How does a binder cover a surface where carboxylates lie beside hydrocarbon side chains? Burying hydrocarbon is favorable, but a charged group that gives up its water needs polar partners in return. That is the problem posed by this mostly helical site on a UBA domain-containing protein from Actinomycetota. All structures and binding outcomes here are computed, and none is measured.

Target sequence: MTTRTPIAPSRAERERDGVTSWRVERLLAAGYDAEAALVLALDRDVDLHRAISLLERGCPPDTALQILF

Starting nanobody: EVQLVESGGGLVQAGESLRLSCAASGSTSGILSWGWYRQPPGKQREGVAAITSGGETNYAESVKGRFAISKANAKNTVYLQMNSLRPEDTAVYYCKVLKRRAEYWGQGTQVTVSS

The two are predicted to dock like this:
């Protein structure tokens, strides 16, 4: 039985995935939970600095998510 | 409106596995993500794992490598495979669906891990 080599992601896909991973890590460090960090990181209309600033100013994460969407 | 029904909770020994299921019904279009949350006894509810409509996943640090979230799109169902369970994983586990400007929660299912 022949095994196939997995298809590697393109260069553009690797760069996009790296930016998304970095955004997730930043949002987790700011206090967003796993779901919020993931959803916010993937939404290209969400400004990372604004999302982080909301939590730094004391906005609850659930409220911040509602504001940013 | 989305209705969510969790199942698969129970009492297990430390080191064992459990798989939770969450079936979504109602207005299931437009779902951005599914999340699993848990509330341990006497503690605040915390995020455990999430999966987006595109299949991207994220996990709380405490469960990485032990828990795996997955979805069956044709069934509008998400799963949480929980391996190597520890007593500190004891909690009520909740399923959550996120849509733009709305979130929906299940009733919760109890997971108890004894040593």
């Amino acid at each position: 039985m022949t095994t196939r080599t997995p298809i590697a992601p393109s260069r553009a896909e690797r760069e996009r995935d790296g930016v998304t991973s970095w955004r997730v890590e930043r949002l987790l460090a700011a206090g967003y939970d796993a779901e919020a960090a993931l959803v916010l990181a993937l939404d290209r209309d969400v400004d990372l600095h604004r999302a982080i600033s909301l939590l730094e100013r004391g906005c609850p994460p659930d409220t911040a998510l509602q504001i940013l969407f | 409106e989305v209705q969510l029904v969790e199942s698969g909770g129970g009492l297990v020994q430390a080191g064992e596995s459990l798989r939770l299921s969450c079936a979504a019904s109602g207005s299931t279009s437009g779902i951005l993500s599914w999340g699993w949350y848990r509330q341990p006894p006497g503690k605040q509810r915390e995020g455990v794992a999430a999966i987006t409509s595109g299949g991207e996943t994220n996990y709380a640090e405490s469960v990485k490598g032990r828990f795996a979230i997955s979805k069956a799109n044709a069934k509008n169902t998400v799963y949480l495979q929980m391996n190597s369970l520890r007593p500190e994983d004891t909690a009520v586990y909740y399923c959550k669906v996120l849509k733009r400007r709305a979130e929906y929660w299940g009733q919760g299912t109890q997971v108890t891990v004894s040593s």

Residues are numbered sequentially along each chain, not by an antibody scheme. Initially, the binder's Ser33, Tyr37, Ala50 and Lys96 surround target Glu35. Its Thr52, Glu56 and Asn58 meet target Leu38, while its Leu32 and Leu98 reach target Phe69. Each step modifies the template, meaning the best design so far, and is compared with it.

## Step 1: N58L/R101F

Should we consider N58L/R101F a downgrade from the template?

Prediction: Yes, a large one. In the binder, CDR2 residue Asn58 hydrogen-bonds to the backbone of target Ala34, while CDR3 residue Arg101 grazes target Phe69. Neither new side chain can hydrogen-bond. The variant has no reliable modelled pose, and we cannot divide the blame. Both substitutions are dropped.

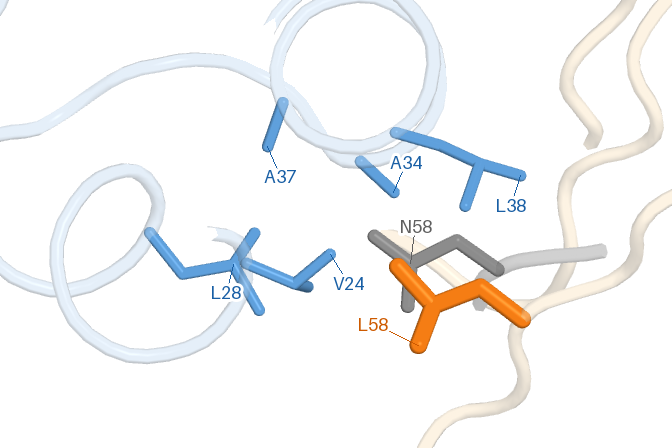
N58L beside target Val24, Ala34 and Leu38, with the old side chain gray, the new one orange and target residues blue. Throughout, dashed lines are the polar contacts of just the one model drawn; the discussion ignores those that don't recur across predictions.

## Step 2: S33H

Does S33H strengthen or weaken the complex?

Prediction: It weakens it greatly. Ser33, in the binder's CDR1, hydrogen-bonds to target Glu35. Histidine can also donate a hydrogen bond, but its ring probably needs more room than is available. No convincing pose emerges, and serine stays.

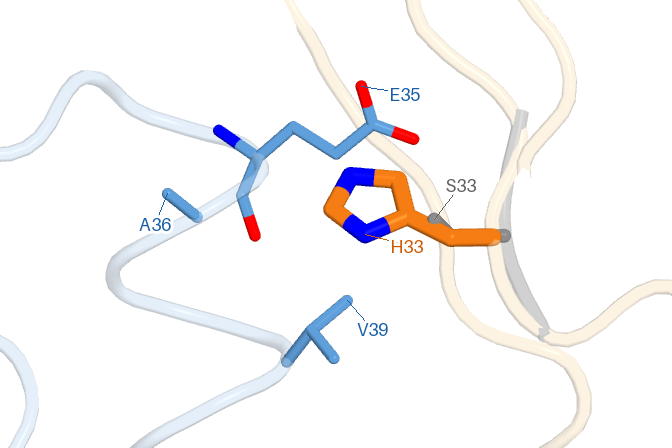
S33H overlaid on the template's pose, near target Glu35, Ala36 and Val39.

## Step 3: L98Q

What is the likely effect of L98Q?

Prediction: A large loss in binding. The binder's Leu98, in CDR3, rests against target Val39, Leu65 and Phe69. These nonpolar side chains offer an amide no partners, which may explain why the variant cannot be placed with confidence. We keep leucine.

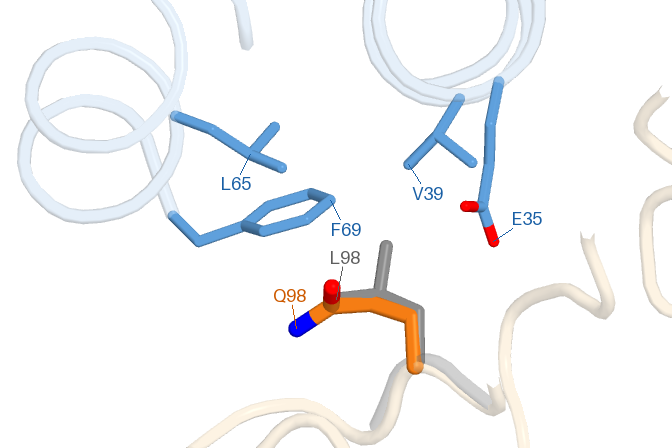
L98Q overlaid on the template's pose, among target Glu35, Val39, Leu65 and Phe69.

## Step 4: R100S

Can you tell whether R100S compromises binding?

Prediction: Yes, severely. The binder's Arg100, in CDR3, only brushes target Asp43 and Phe69, yet serine leaves the pose uncertain. Such light contacts do not explain the loss, though attraction to an acidic surface may matter. Arginine stays.

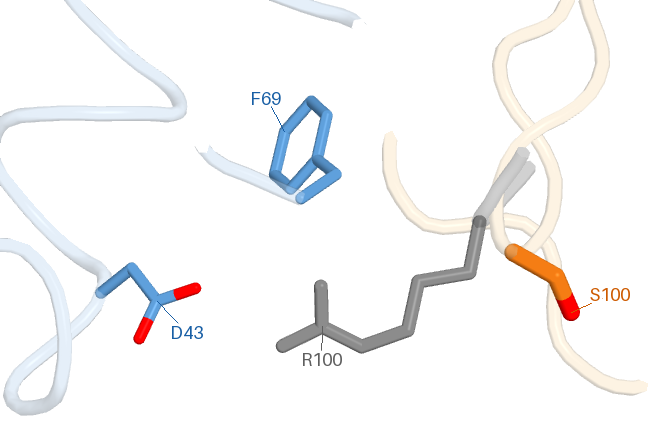
R100S with target Asp43 and Phe69.

## Step 5: L98F

Would L98F count as a downgrade?

Prediction: Yes, a steep one. Phenylalanine is still hydrophobic, like the target's Val39, Leu65 and Phe69, but yields no dependable pose. Taken with glutamine, this suggests that the patch selects for shape as well as nonpolar character. The template is unchanged.

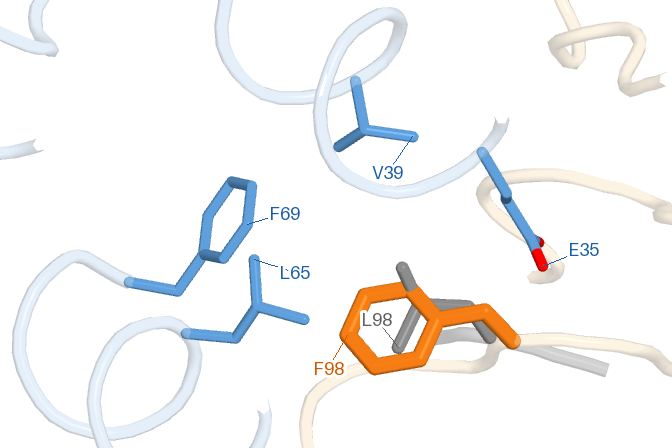
L98F among target Glu35, Val39, Leu65 and Phe69.

## Step 6: W34F

Is the complex stronger or weaker with W34F?

Prediction: Stronger. Either ring at this CDR1 position makes only marginal contact with target Glu35, but binder Arg100 now settles against target Phe69. The benefit is probably indirect, perhaps through the smaller ring changing how the binder's loops sit. W34F enters the template.

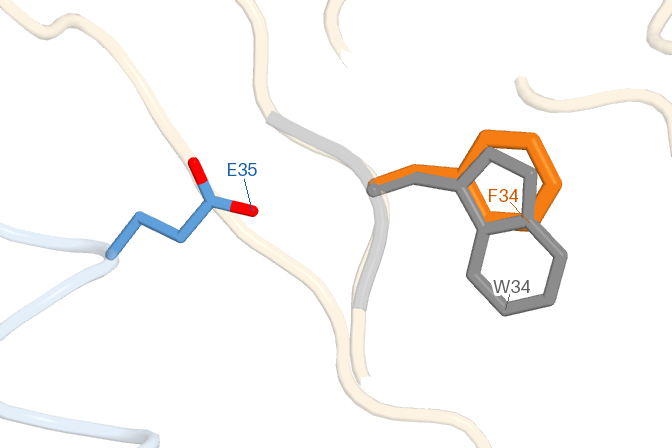
W34F near target Glu35.

## Step 7: G35I/R101Y

What should we expect from G35I/R101Y?

Prediction: Much weaker binding. The binder's Gly35, in CDR1, just reaches target Glu35, and its Arg101 now hydrogen-bonds to the backbone of target Phe69. Isoleucine might crowd the glutamate, and tyrosine might forfeit that bond. With no trustworthy pose, both remain guesses. Neither substitution is kept.

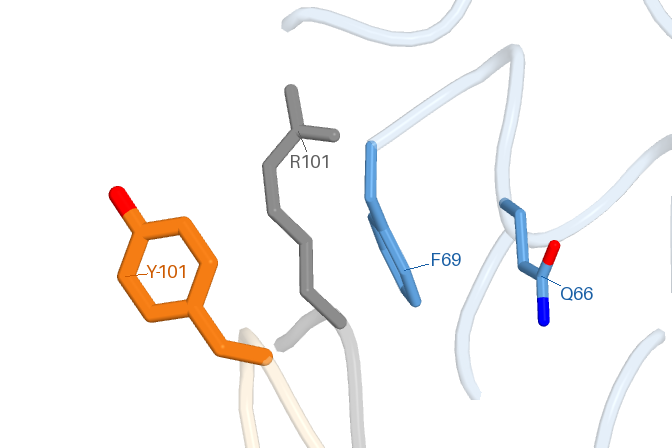
R101Y overlaid on the template's pose, near target Gln66 and Phe69.

## Step 8: G35N/A50L

Does G35N/A50L compromise binding?

Prediction: Yes, badly. The binder's Ala50, in CDR2, lies against target Glu35, which binder Gly35 also skims. Enlarging both plausibly overfills the space around that glutamate, although either alone could be responsible. The pose is unresolved, and the pair is discarded.

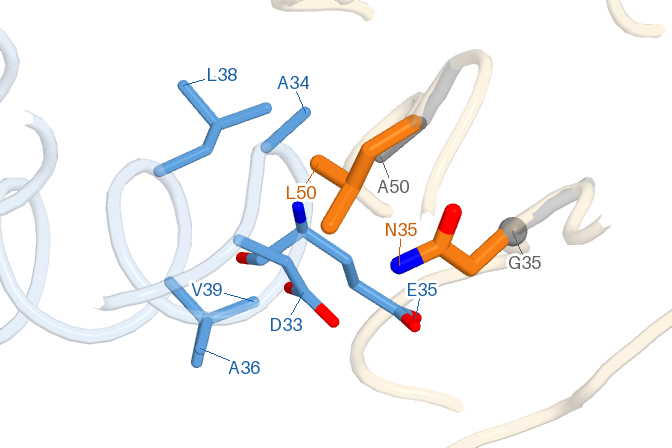
G35N/A50L overlaid on the template's pose, with target Asp33, Glu35 and Leu38.

## Step 9: R101K

Is the R101K variant a downgrade from the template?

Prediction: No, essentially a lateral move. Lysine retains the positive charge but loses the hydrogen bond to target Phe69's backbone and finds no lasting contact. That bond therefore seems dispensable. The template keeps arginine.

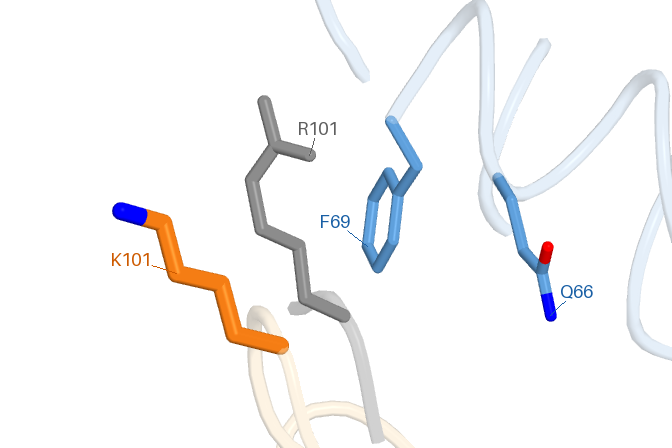
R101K beside target Gln66 and Phe69.

## Step 10: F34Q/R100G

Does F34Q/R100G tighten or loosen the complex?

Prediction: It loosens it greatly. Glycine gives up binder Arg100's salt bridge to target Asp43 and its packing against target Phe69. Binder Leu32 also trades target Phe69 for Val39. Glutamine, like phenylalanine, hardly meets target Glu35. The loss echoes R100S, but F34Q may contribute too. Both are set aside.

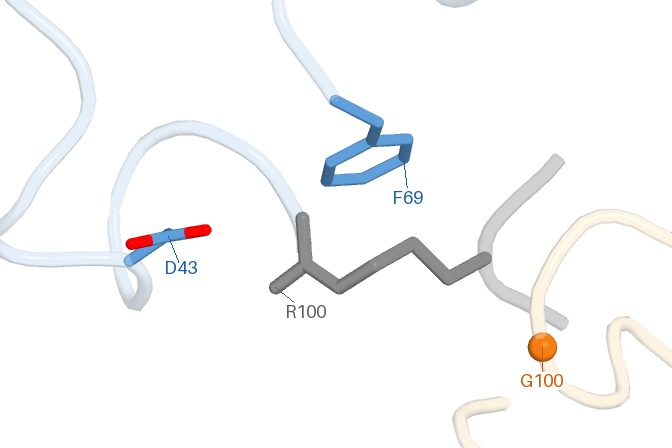
R100G with target Asp43 and Phe69.

## Step 11: T52P

What is T52P likely to do?

Prediction: Reduce binding sharply. Thr52, in the binder's CDR2, leans on target Leu38 and Leu42. Proline restricts the backbone and removes its amide hydrogen, so it may distort the loop. No credible pose is found, and the template stands.

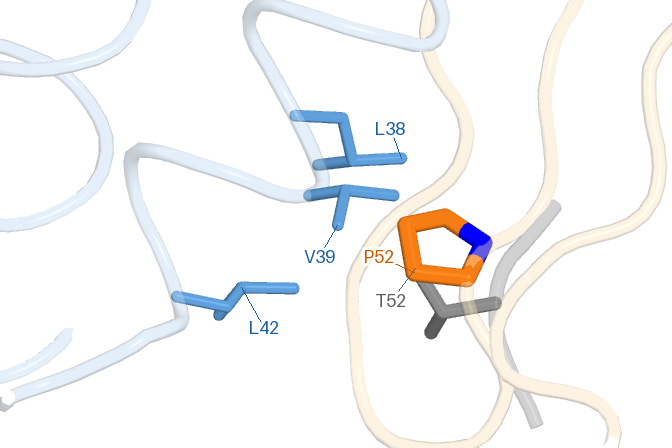
T52P overlaid on the template's pose, by target Leu38, Val39 and Leu42.

## Step 12: N58L

Would you say N58L alone compromises binding?

Prediction: Yes, it does. Leucine still touches target Ala34 and Leu38 and adds Val24, but the hydrogen bond to Ala34 disappears. Elsewhere, the backbones of binder Phe34 and Gly35 gain hydrogen bonds to target Glu35, and binder Leu32 reaches target Val39. Meanwhile, binder Glu56 leaves target Leu38, and binder Arg100 loses its salt bridge. The new contacts apparently fail to repay the lost ones, so asparagine stays.

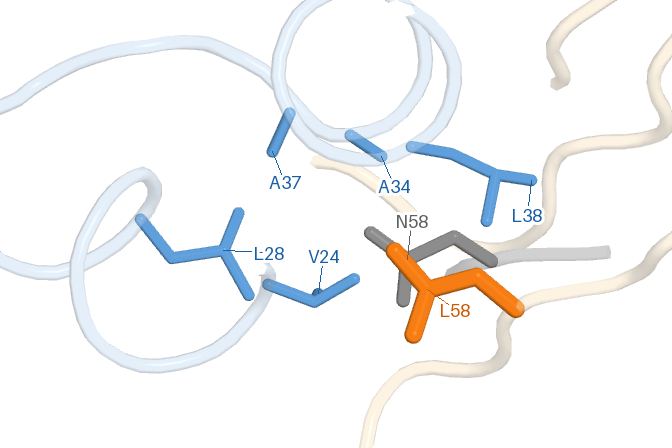
N58L among target Val24, Leu28, Ala34, Ala37 and Leu38.

## Step 13: F34V/K96R

Should F34V/K96R be counted as a downgrade?

Prediction: Yes, a plain one. The binder's Lys96, in CDR3, both packs against target Glu35 and forms a salt bridge with it, whereas arginine keeps only the bridge. Valine remains at the fringe of that glutamate. Binder Glu56 approaches the like charge of target Asp17, and the bond to target Phe69's backbone passes from binder Arg101 to Arg100. Poorer packing or repulsion could be the cause. Neither substitution is isolated, and neither is retained.

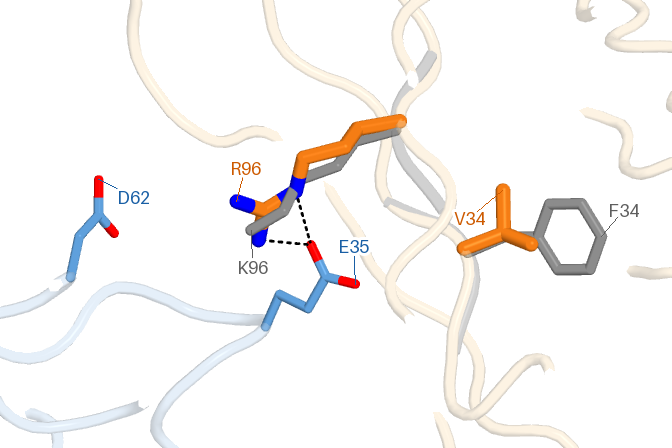
F34V/K96R with target Glu35 and Asp62.

## Step 14: L32D/E103Q

Will L32D/E103Q strengthen or weaken the complex?

Prediction: Strengthen it. The binder's Glu103, in CDR3, sits near the negative charge of target Asp62, whereas neutral glutamine lightly touches target Gln66. In CDR1, aspartate contacts target Phe69 as leucine did. Binder Leu98 gains contact with target Glu35, while binder Glu56 leaves target Leu38 and binder Arg101 loses its hydrogen bond. Relief of repulsion is a reasonable explanation, but the credit belongs to the pair. Both join the template.

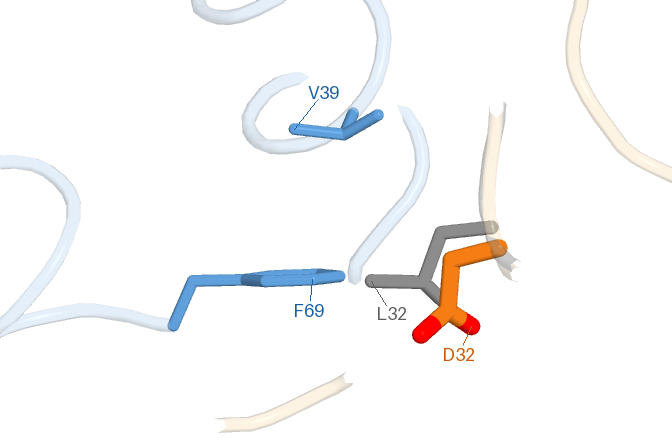
L32D beside target Val39 and Phe69.

## Step 15: A50R

What effect would you expect from A50R?

Prediction: A large drop in binding. Binder Ala50 touches target Glu35, so arginine could in principle supply a complementary charge. However, the variant has no well-defined pose, suggesting too little room for a long side chain. Alanine stays.

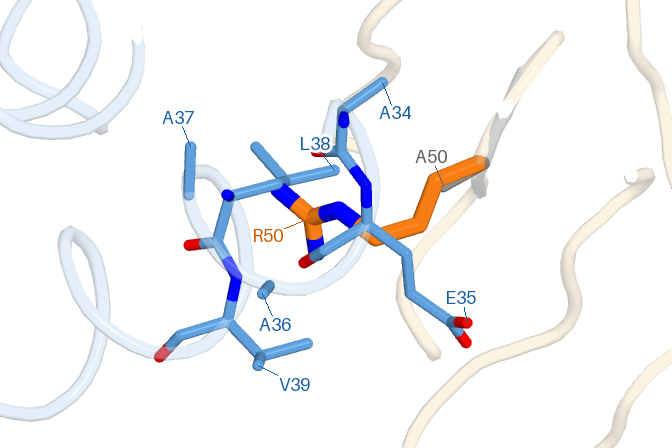
A50R overlaid on the template's pose, along target Ala34 through Val39.

## Step 16: R100L

Is binding compromised by R100L?

Prediction: Yes, heavily. Leucine might mimic arginine's packing against target Phe69, but cannot replace its salt bridge to target Asp43, and the pose becomes unreliable. Alongside serine and glycine, this points to a need for charge and reach. We retain arginine.

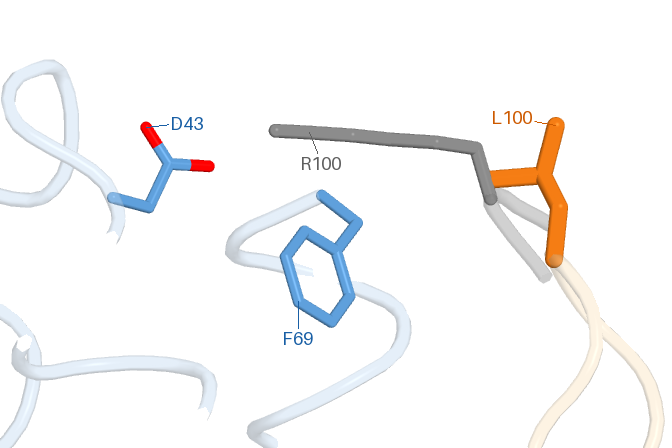
R100L with target Asp43 and Phe69.

## Step 17: F34M

Does F34M amount to a downgrade?

Prediction: No, it fares about the same. Methionine, like phenylalanine, scarcely contacts target Glu35, and binder Glu56 regains target Leu38 without evident benefit. An aromatic ring seems unnecessary here. Phenylalanine remains in the template.

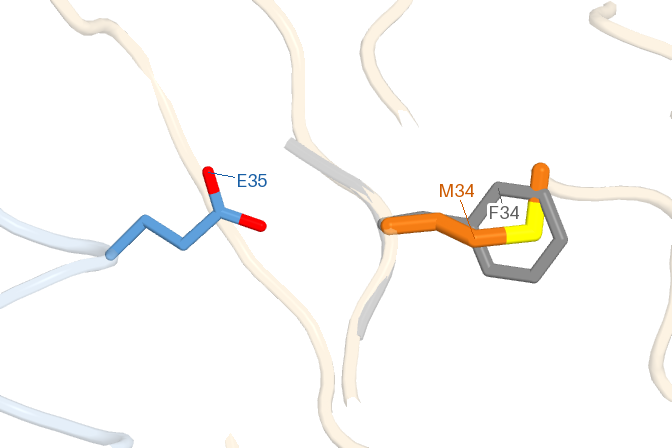
F34M near target Glu35.

## Step 18: T52A

Does T52A make the complex stronger or weaker?

Prediction: Stronger. Alanine preserves contact with target Leu38 but gives up Leu42, so the contacts alone do not explain the gain. A small side chain with no hydroxyl may suit this nonpolar surface while avoiding proline's backbone constraint. T52A is carried forward.

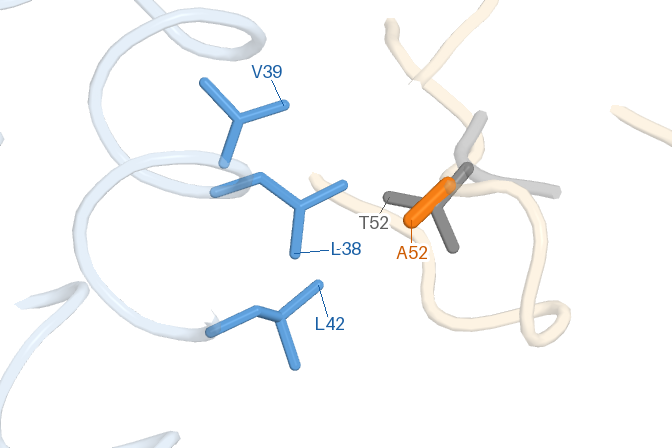
T52A by target Leu38, Val39 and Leu42.

## What the target wants

The best design carries L32D/W34F/T52A/E103Q. It is predicted to bind far better than the starting nanobody, with a confidently modelled interface.

Final sequence: EVQLVESGGGLVQAGESLRLSCAASGSTSGIDSFGWYRQPPGKQREGVAAIASGGETNYAESVKGRFAISKANAKNTVYLQMNSLRPEDTAVYYCKVLKRRAQYWGQGTQVTVSS

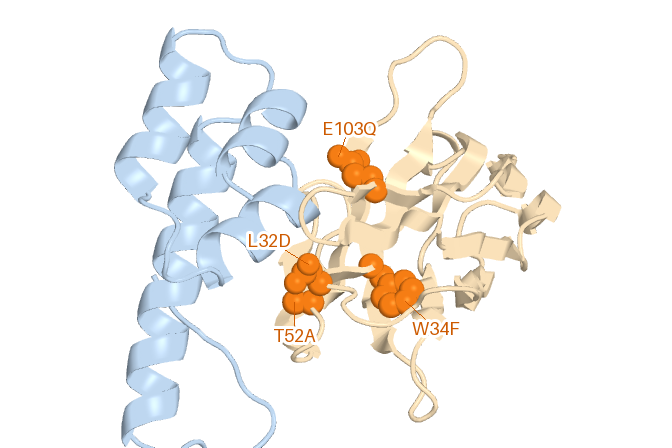
The whole final complex, with the target pale blue, the binder pale orange and side chains that differ from the start as orange spheres.

The predictions favor a close-fitting polar surround for target Glu35: hydrogen bonds from binder Ser33 and framework Tyr37, a salt bridge from Lys96, and small residues at binder positions 35 and 50. Binder Tyr37 also bonds to target Asp33, and binder Asn58 to the backbone of target Ala34.

On the nonpolar surface, they favor binder Leu98 against target Val39, Leu65 and Phe69, and binder Ala52 against target Leu38. Binder Arg100 serves both kinds of chemistry, pairing with target Asp43 while lying against Phe69. Phenylalanine or methionine suits binder position 34. Binder Asp32 and Gln103 are favored as a pair, with the glutamine hydrogen-bonding to target Asp62 in the final model.

The predictions argue against added bulk around target Glu35 and, in the binder, against an amide or aromatic ring at position 98, proline at 52, and exchanging Asn58 or Arg100 for hydrocarbon.